Student: This site on the reductase FabG mixes greasy side chains, charges of both signs and glycine-rich loops. How can a 94-residue minibinder cover the nonpolar parts while satisfying the polar ones?

The target is: MRFKGKRALVTGAAGGIGKVISQMLRAEGARVAAADRNCDAVDAEVRISGNLLDPAYADALPRTATKALGGLDIIINNAGVITRGPVTETSDQDWALSIGVNVEAPFRICRAGIPLLAEAGGGAIVNIASCWGVHPGPNHAVYCMTKAAIASLTQCMGRDHAHQGIHINAVCPNEVDTPMLRTGFEKRGFDPATAIAELGRTVPLGRVARPEDIADVVLFLASDAARYMCGSLVEVNGGKPVS

The starting binder is: GDYDYDYDDDDDEVTEDDKKLYKALFKIFVNAESASDAEIEAWLAEFKALLKANPNKDPKKYRRMVYDMQFEFGDADSPLVQAILARLLRLVNQ

Structure prediction before any mutation:
Amino acid sequence: MRFKGKRALVTGAAGGIGKVISQMLRAEGARVAAADRNCDAVDAEVRISGNLLDPAYADALPRTATKALGGLDIIINNAGVITRGPVTETSDQDWALSIGVNVEAPFRICRAGIPLLAEAGGGAIVNIASCWGVHPGPNHAVYCMTKAAIASLTQCMGRDHAHQGIHINAVCPNEVDTPMLRTGFEKRGFDPATAIAELGRTVPLGRVARPEDIADVVLFLASDAARYMCGSLVEVNGGKPVS
Amino acid sequence: GDYDYDYDDDDDEVTEDDKKLYKALFKIFVNAESASDAEIEAWLAEFKALLKANPNKDPKKYRRMVYDMQFEFGDADSPLVQAILARLLRLVNQ
């Protein structure tokens, strides 16, 4: 029970990875405040539905979670969006969406949340960046830029707030087998199991990551075992970006 | 991060004609490295024919489709895949 008595805020908690992070935290004794557009069906102690593009929602999230849970020990910034295209084909809407969700929201959550973690005597923040935030991929310029921004922010905060007993790190995943990915293949007319297996052929480890592969590292980074890691960017990639 | 947005662009709707294009692109990128030149030419001709039959006139949609399928199923480091990608992009821009 690594997280007995711990209280965690998880964004994107209705989504594939966020749902698994929340479930695994609770299985190890944490109480979870789930944040997402619609949390009605999320199995968590506290559910905080709202839009991360709304500054008031993002600014208020850590205090809302703190009040409902009786304190706050862990923040998982998992919510994110993928936008596509080279710079010259990126709309203002895609720009605003990417910046708002991937950069502005986690900044506001960390700004509001760090003082609350400090008041609790310390804690952990784990940001979900991306391998593309470290090794940018083709034709996703704004997405890659936003994930590089959160990677840099993680490094800054890890250094700046270590003295407050707060360890802040990022996980940098590659492709993950989620309901959203499977639904995307179904909408395009593919059998999801076949498409996922073919996508896995491009990964040196031989398969696409499962949400649990990412969540295991997120929980490690959120735990006291990672207490000396401050500003680390941890790639969880099956070997793909390095090959 | 995985996050679902209610305000995703409706232009991302996948039609039955779009599914035919996706299936054609999947065949091309998955099999490119093992295919003969004749097979590749036949598959490119097939894709061209599907484009001509499709009433959508927005080449931006089709460029995104081609890029996504290459990224997911094609080897970006393969000169053959890059040559195929260039030909597909030229077809969608016609």

Tutor: It starts with an aspartate- and tyrosine-rich N-terminal loop near target Arg37 and Gly80, its first helix against target Phe190, and its third helix spanning target Glu89, Trp132 and Phe185. All structures and binding effects here are a model's plausible guesses, not measurements. Each candidate is compared with the parent, the best design so far.

Student: Is the G1R+D4S+D6L candidate a weaker or stronger partner?

Tutor: Apparently neither, by prediction, so the parent stays. Binder Leu6 still touches target Arg37 but cannot keep aspartate's salt bridge, Ser4 gives up target Met180, and Arg1 approaches the like charge of target Arg84. That salt bridge seems dispensable.

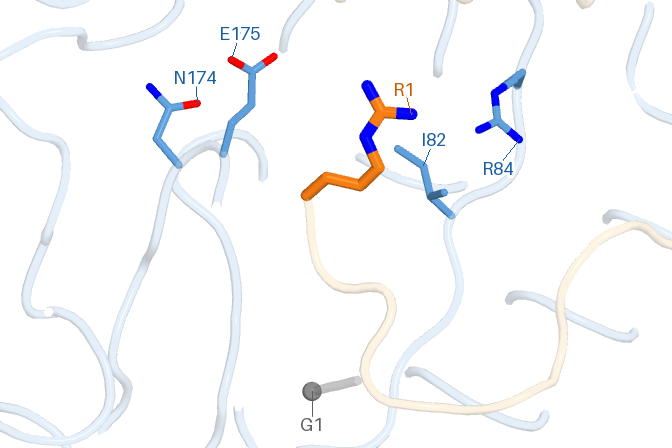
G1R is shown with target Arg84 and Glu175, with the old side chain gray, the new one orange and target residues blue. Throughout, dashed lines are the polar contacts of just the one model drawn; some don't hold up in repeat predictions, and the text doesn't count them.

Student: Say we engineer in Y7S+Y22R+R63A. Gain, loss, or no real change?

Tutor: A large predicted loss, with no reliable placement of the binder. In the parent, Tyr7 covers target Leu53 and Leu97, Tyr22 lies against target Arg188 and Phe190, and Arg63 pairs with target Glu89. Removing both rings and the charge pair together probably costs too much.

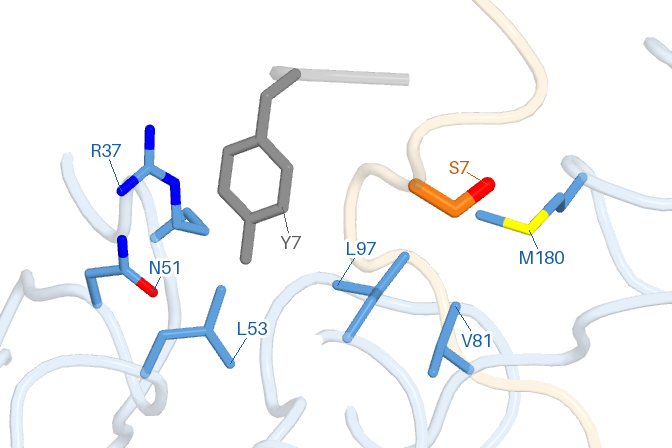
Y7S is shown with target Leu53, Val81 and Leu97.

Student: Does Y3F+R64K+F71M help or hurt?

Tutor: Neither, as modelled. Binder residue 3 moves from around target Gly12 and Asp36 to Glu175, and Lys64 sits near the like-charged target Arg84. Binder Met71 keeps phenylalanine's contact with target Trp132 and trades Glu175 for Ile82 and His140, suggesting a flexible nonpolar chain can serve there.

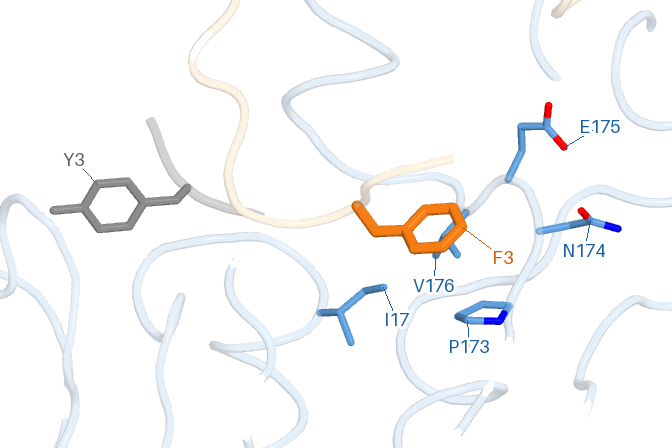
Y3F is shown with target Ile17, Pro173 and Glu175.

Student: How would you categorise K19Y+R64P+F71L: affinity-enhancing, reducing or neutral?

Tutor: Predicted to be strongly affinity-reducing, with the binding mode left uncertain. The parent's Lys19 touches target Gly189, and its Phe71 touches target Trp132 and Glu175. Binder Arg64 hardly meets the target, but proline there could disrupt the third helix. No swap can be blamed alone.

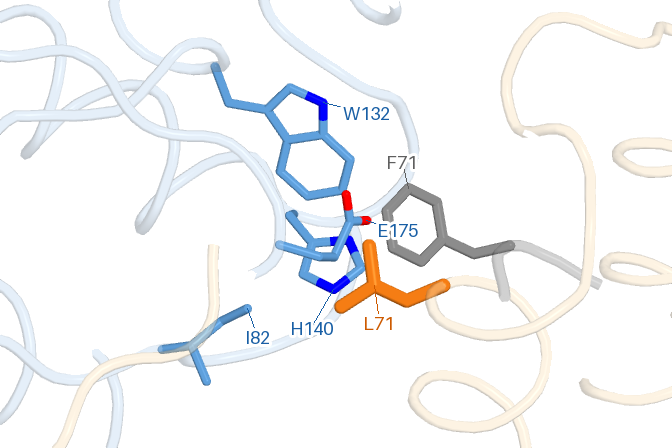
F71L is shown with target Ile82, Trp132, His140 and Glu175.

Student: What would you expect from Y5D+D6Y+D68V?

Tutor: Expect stronger binding, probably; this becomes the parent. The binder shifts, and Tyr6, replacing a salt bridge to target Arg37, nestles among target Asp36, Arg37, Leu52, Ala79 and Val101, hydrogen-bonding to the Gly50 and Leu52 backbone. Binder residue 5 leaves target Val81 and Val101 and bonds to the Gly16 backbone. Binder Val68 still touches target Arg84, without the charge pair. A better-fitting loop is a plausible explanation.

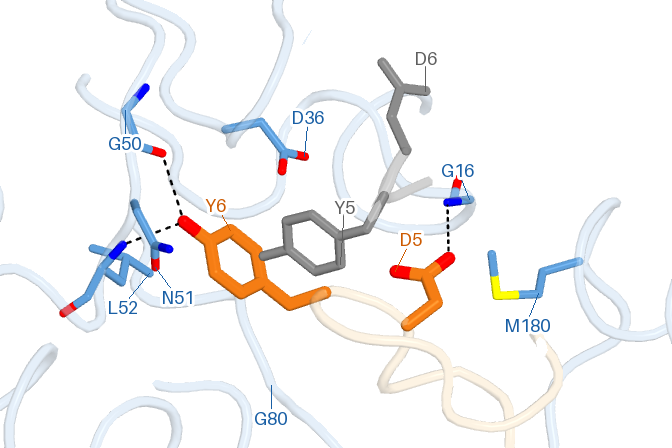
D6Y and Y5D are shown with target Gly16, Asp36, Leu52 and Gly80.

Student: Does E72H+D77Y make a weaker or stronger partner?

Tutor: Stronger, the prediction suggests, and both swaps carry forward. Binder His72 exchanges a salt bridge with target Arg188 for a hydrogen bond to Glu175, still touching Phe185. Binder Tyr77 rests on target Val242 and Ser243, where aspartate only grazes the latter. Either could help, as could an accompanying shift that brings binder Tyr67 against target Arg84.

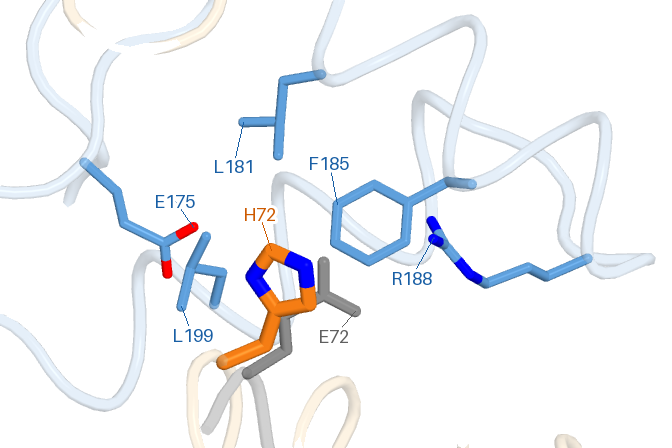
E72H is shown with target Glu175, Phe185 and Arg188.

Student: Suppose we add D4E+Y6F+R64K. Gain, loss, or no real change?

Tutor: No real change is predicted, so the parent stays. Binder Glu4 preserves the bond to target Gly16, and Lys64 only brushes target Arg84. Lacking the hydroxyl, binder Phe6 leaves the target's Leu52 pocket for Met180. The contacts don't explain why that costs so little.

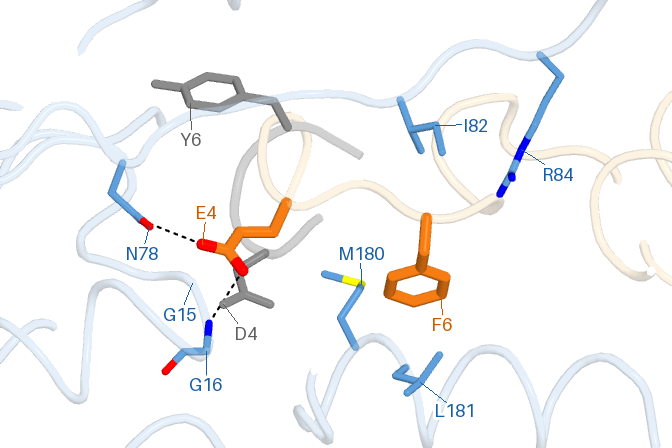
Y6F and D4E are shown with target Gly15, Gly16 and Met180.

Student: Does Y6E+A76I+L85S help or hurt?

Tutor: Neither, computationally. Binder Glu6 also vacates the pocket, Ile76 keeps alanine's contact with target Pro138, and Ser85 loses a marginal touch on target Asn139. New contacts from binder Asp5 to target Gly15 and Gly16, and binder Tyr7 to target Val81, may compensate.

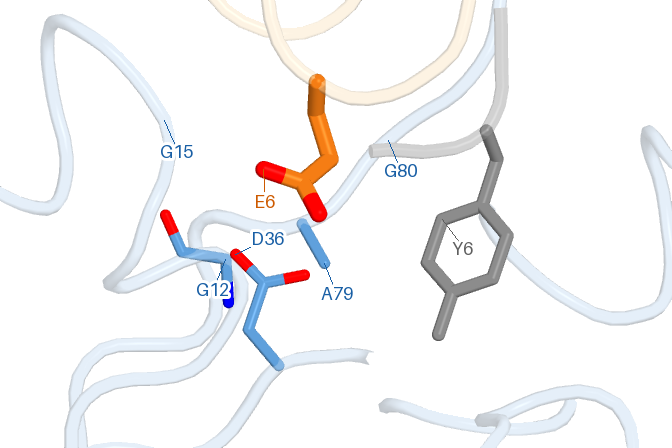
Y6E is shown with target Asp36, Ala79 and Gly80.

Student: Is Y6I+Y67D affinity-enhancing, reducing or neutral?

Tutor: Sharply affinity-reducing, in the model. Binder Ile6 moves to target Val81 and Leu97. The parent's Tyr67 lies across target Arg84, Gly85, Pro86 and Asn139 and hydrogen-bonds to Glu89; aspartate keeps only Asn139. Since other candidates tolerate losing binder Tyr6, I suspect the short acid at 67, which covers less and may repel that glutamate.

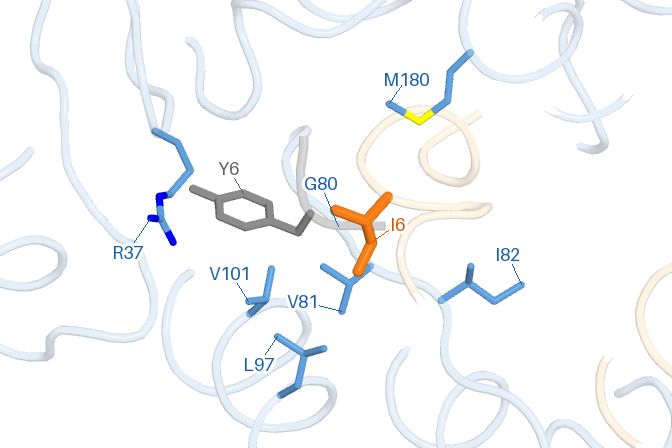
Y6I is shown with target Arg37, Val81 and Leu97.

Student: What should I expect with D5Y+Y67R?

Tutor: Expect much weaker binding, likely. Binder Tyr5 replaces a like-charge encounter with target Asp36 by a hydrogen bond, and Arg67 forms a salt bridge with target Glu89. Both look attractive, but hydrogen bonds from binder Tyr6 to target Leu52 and binder Gln70 to target Asn139 disappear. A charge pair may not substitute for the ring's fit.

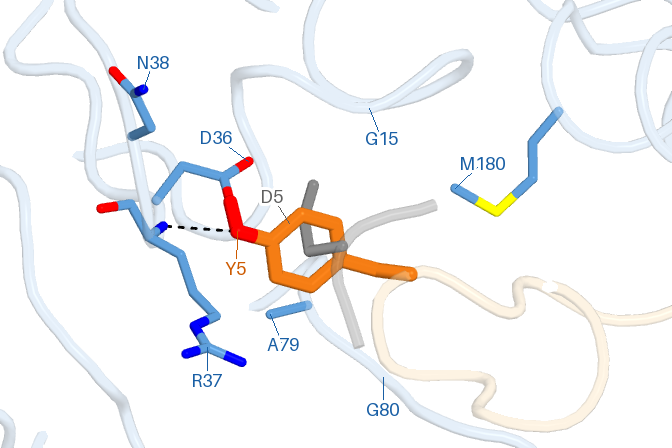
D5Y is shown with target Asp36, Arg37 and Gly80.

Student: Is D5Y+Y77D a weaker or stronger partner?

Tutor: Apparently neither, as computed. Binder Tyr5 now just skims target Gly80 and Met180, while Asp77 lets go of target Val242 and Ser243. A new salt bridge from binder Asp8 to target Arg84 may offset that. Tolerance of D5Y here points toward Y67R as the previous problem, though Tyr5 sits differently.

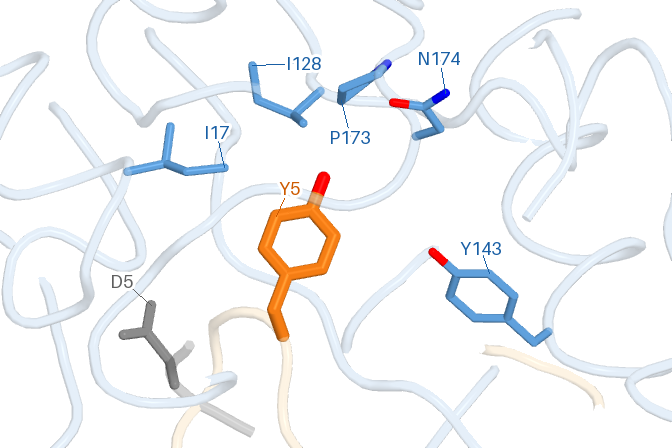
D5Y is shown with target Ile17, Tyr143 and Pro173.

Student: Say we introduce R64N+M69F+F71W. Gain, loss, or no real change?

Tutor: A large modelled loss. Binder Asn64 gains a hydrogen bond to target Asn139, and Phe69 reaches target Arg188 besides Phe190. But binder Trp71, while retaining target Trp132, loses Ile82, His140 and Glu175. The binder shifts, and its Tyr6 leaves target Arg37 and Leu52. The bigger rings may fit poorly.

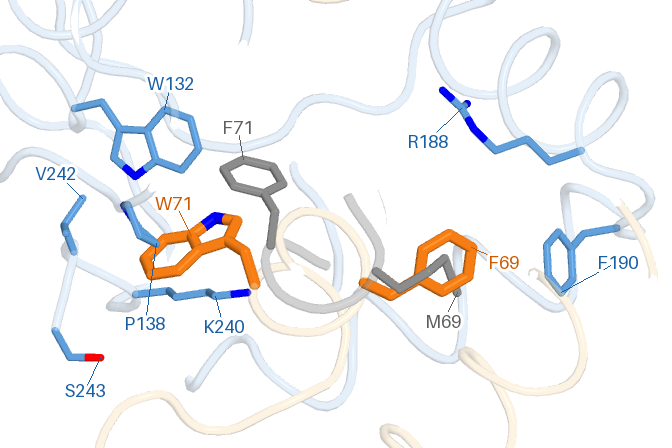
F71W and M69F are shown with target Trp132, Arg188, Phe190 and Lys240.

Student: Does D5W+Y22I+F73Y help or hurt?

Tutor: It hurts predicted binding. Binder Trp5 settles against target Ala79 and Gly80, perhaps crowding binder Tyr6, which loses target Leu52 and Val101. Binder Ile22 keeps its neighbours but lacks tyrosine's hydrogen bond to target Arg188. A new bond from binder Tyr73 to the target's Ala195 backbone seems insufficient compensation.

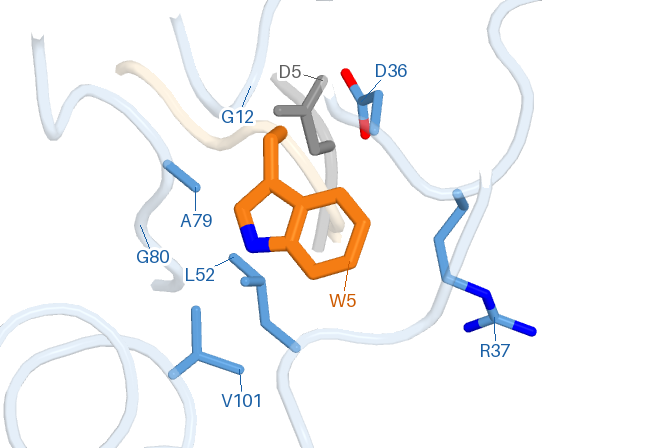
D5W is shown with target Leu52, Ala79, Gly80 and Val101.

Student: Categorise D2P+D5I+Y7R: enhancing, reducing or neutral?

Tutor: Affinity-neutral, by prediction. Binder residues 2 and 7 make only glancing contact in the parent, so may have little to lose. Binder Ile5 removes a charge near target Asp36 and leans on Arg37, possibly balancing binder Tyr6's loss of target Leu52 as the binder repositions.

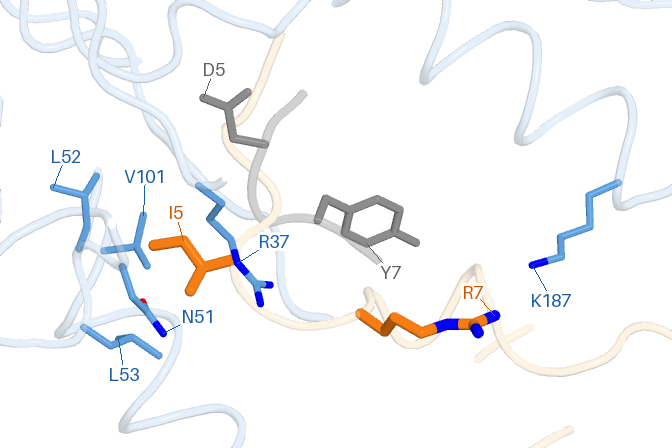
D5I and Y7R are shown with target Arg37, Asn51 and Leu52.

Student: What would you expect from D9E+F26Q+F71M?

Tutor: Expect roughly unchanged binding, so the parent stays. Binder Glu9 reaches target Arg84 for a salt bridge that the shorter aspartate lacks. Meanwhile binder Gln26 keeps target Phe190 but loses Glu198, and binder Met71 keeps target Ile82, Trp132 and His140 but loses Glu175. Gains and losses may cancel.

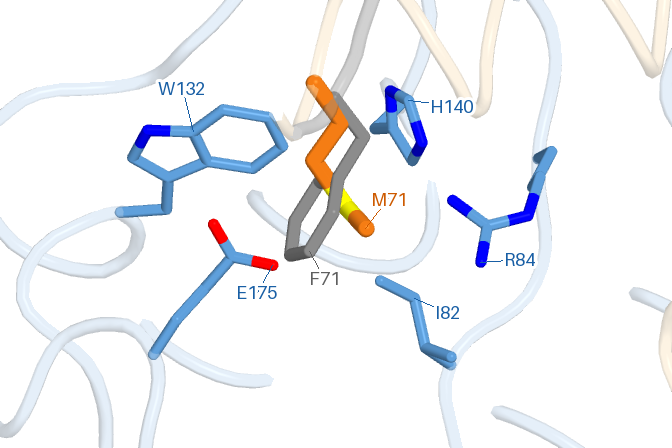
F71M is shown with target Ile82, Trp132, His140 and Glu175.

Student: Is D9E+D12G+N93D a weaker or stronger partner?

Tutor: Stronger, it appears from the prediction, and it becomes the parent. Binder residue 9, previously unengaged, touches target Ile82 and pairs with both Arg84 and Arg188. Binder Gly12 gives up a faint contact with target Lys187 and may let the loop bend, while binder residue 93 has no lasting contact either way. The salt bridges are a tempting explanation, but the previous candidate also has D9E, so context matters.

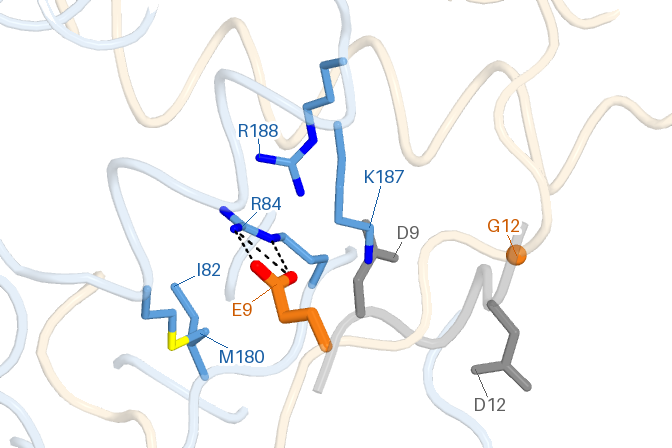
D9E and D12G are shown with target Ile82, Arg84, Lys187 and Arg188.

Student: Which design is best overall?

Tutor: That one, carrying Y5D+D6Y+D9E+D12G+D68V+E72H+D77Y+N93D. It is predicted to be far better than the start, with a confidently modelled interface.

Its sequence is: GDYDDYYDEDDGEVTEDDKKLYKALFKIFVNAESASDAEIEAWLAEFKALLKANPNKDPKKYRRMVYVMQFHFGDAYSPLVQAILARLLRLVDQ

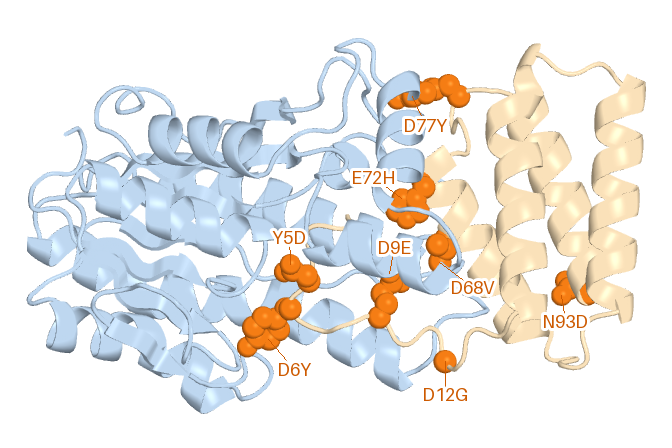
The final complex shows the target in pale blue, the binder in pale orange and side chains differing from the start as orange spheres.

Student: So what does this target want from a binder?

Tutor: The predictions favor a loop combining rings with hydrogen-bonding groups: binder Tyr3 by target Ile17 and Ser130, binder Asp5 at the target's Gly16 backbone, and binder Tyr6 in the target's Leu52 pocket, although this loop accepts several alternatives. They favor acids facing positive charges, with binder Asp4 at target Lys147 and binder Glu9 at target Arg84 and Arg188.

On the helices, the strongest case is for binder Tyr67, offering a broad ring and a hydrogen bond to target Glu89. Binder position 71 suits phenylalanine or methionine against target Trp132. Binder Tyr22, Phe26 and Phe73 cover the target's Phe185 and Phe190 region, binder His72 bonds to target Glu175, and binder Tyr77, just past the third helix, reaches target Val242.

The predictions discourage charge at binder position 67, proline within the third helix, enlarging 69 and 71 together, and stripping several aromatic contacts at once. Because the swaps come in groups, each preference remains an inference.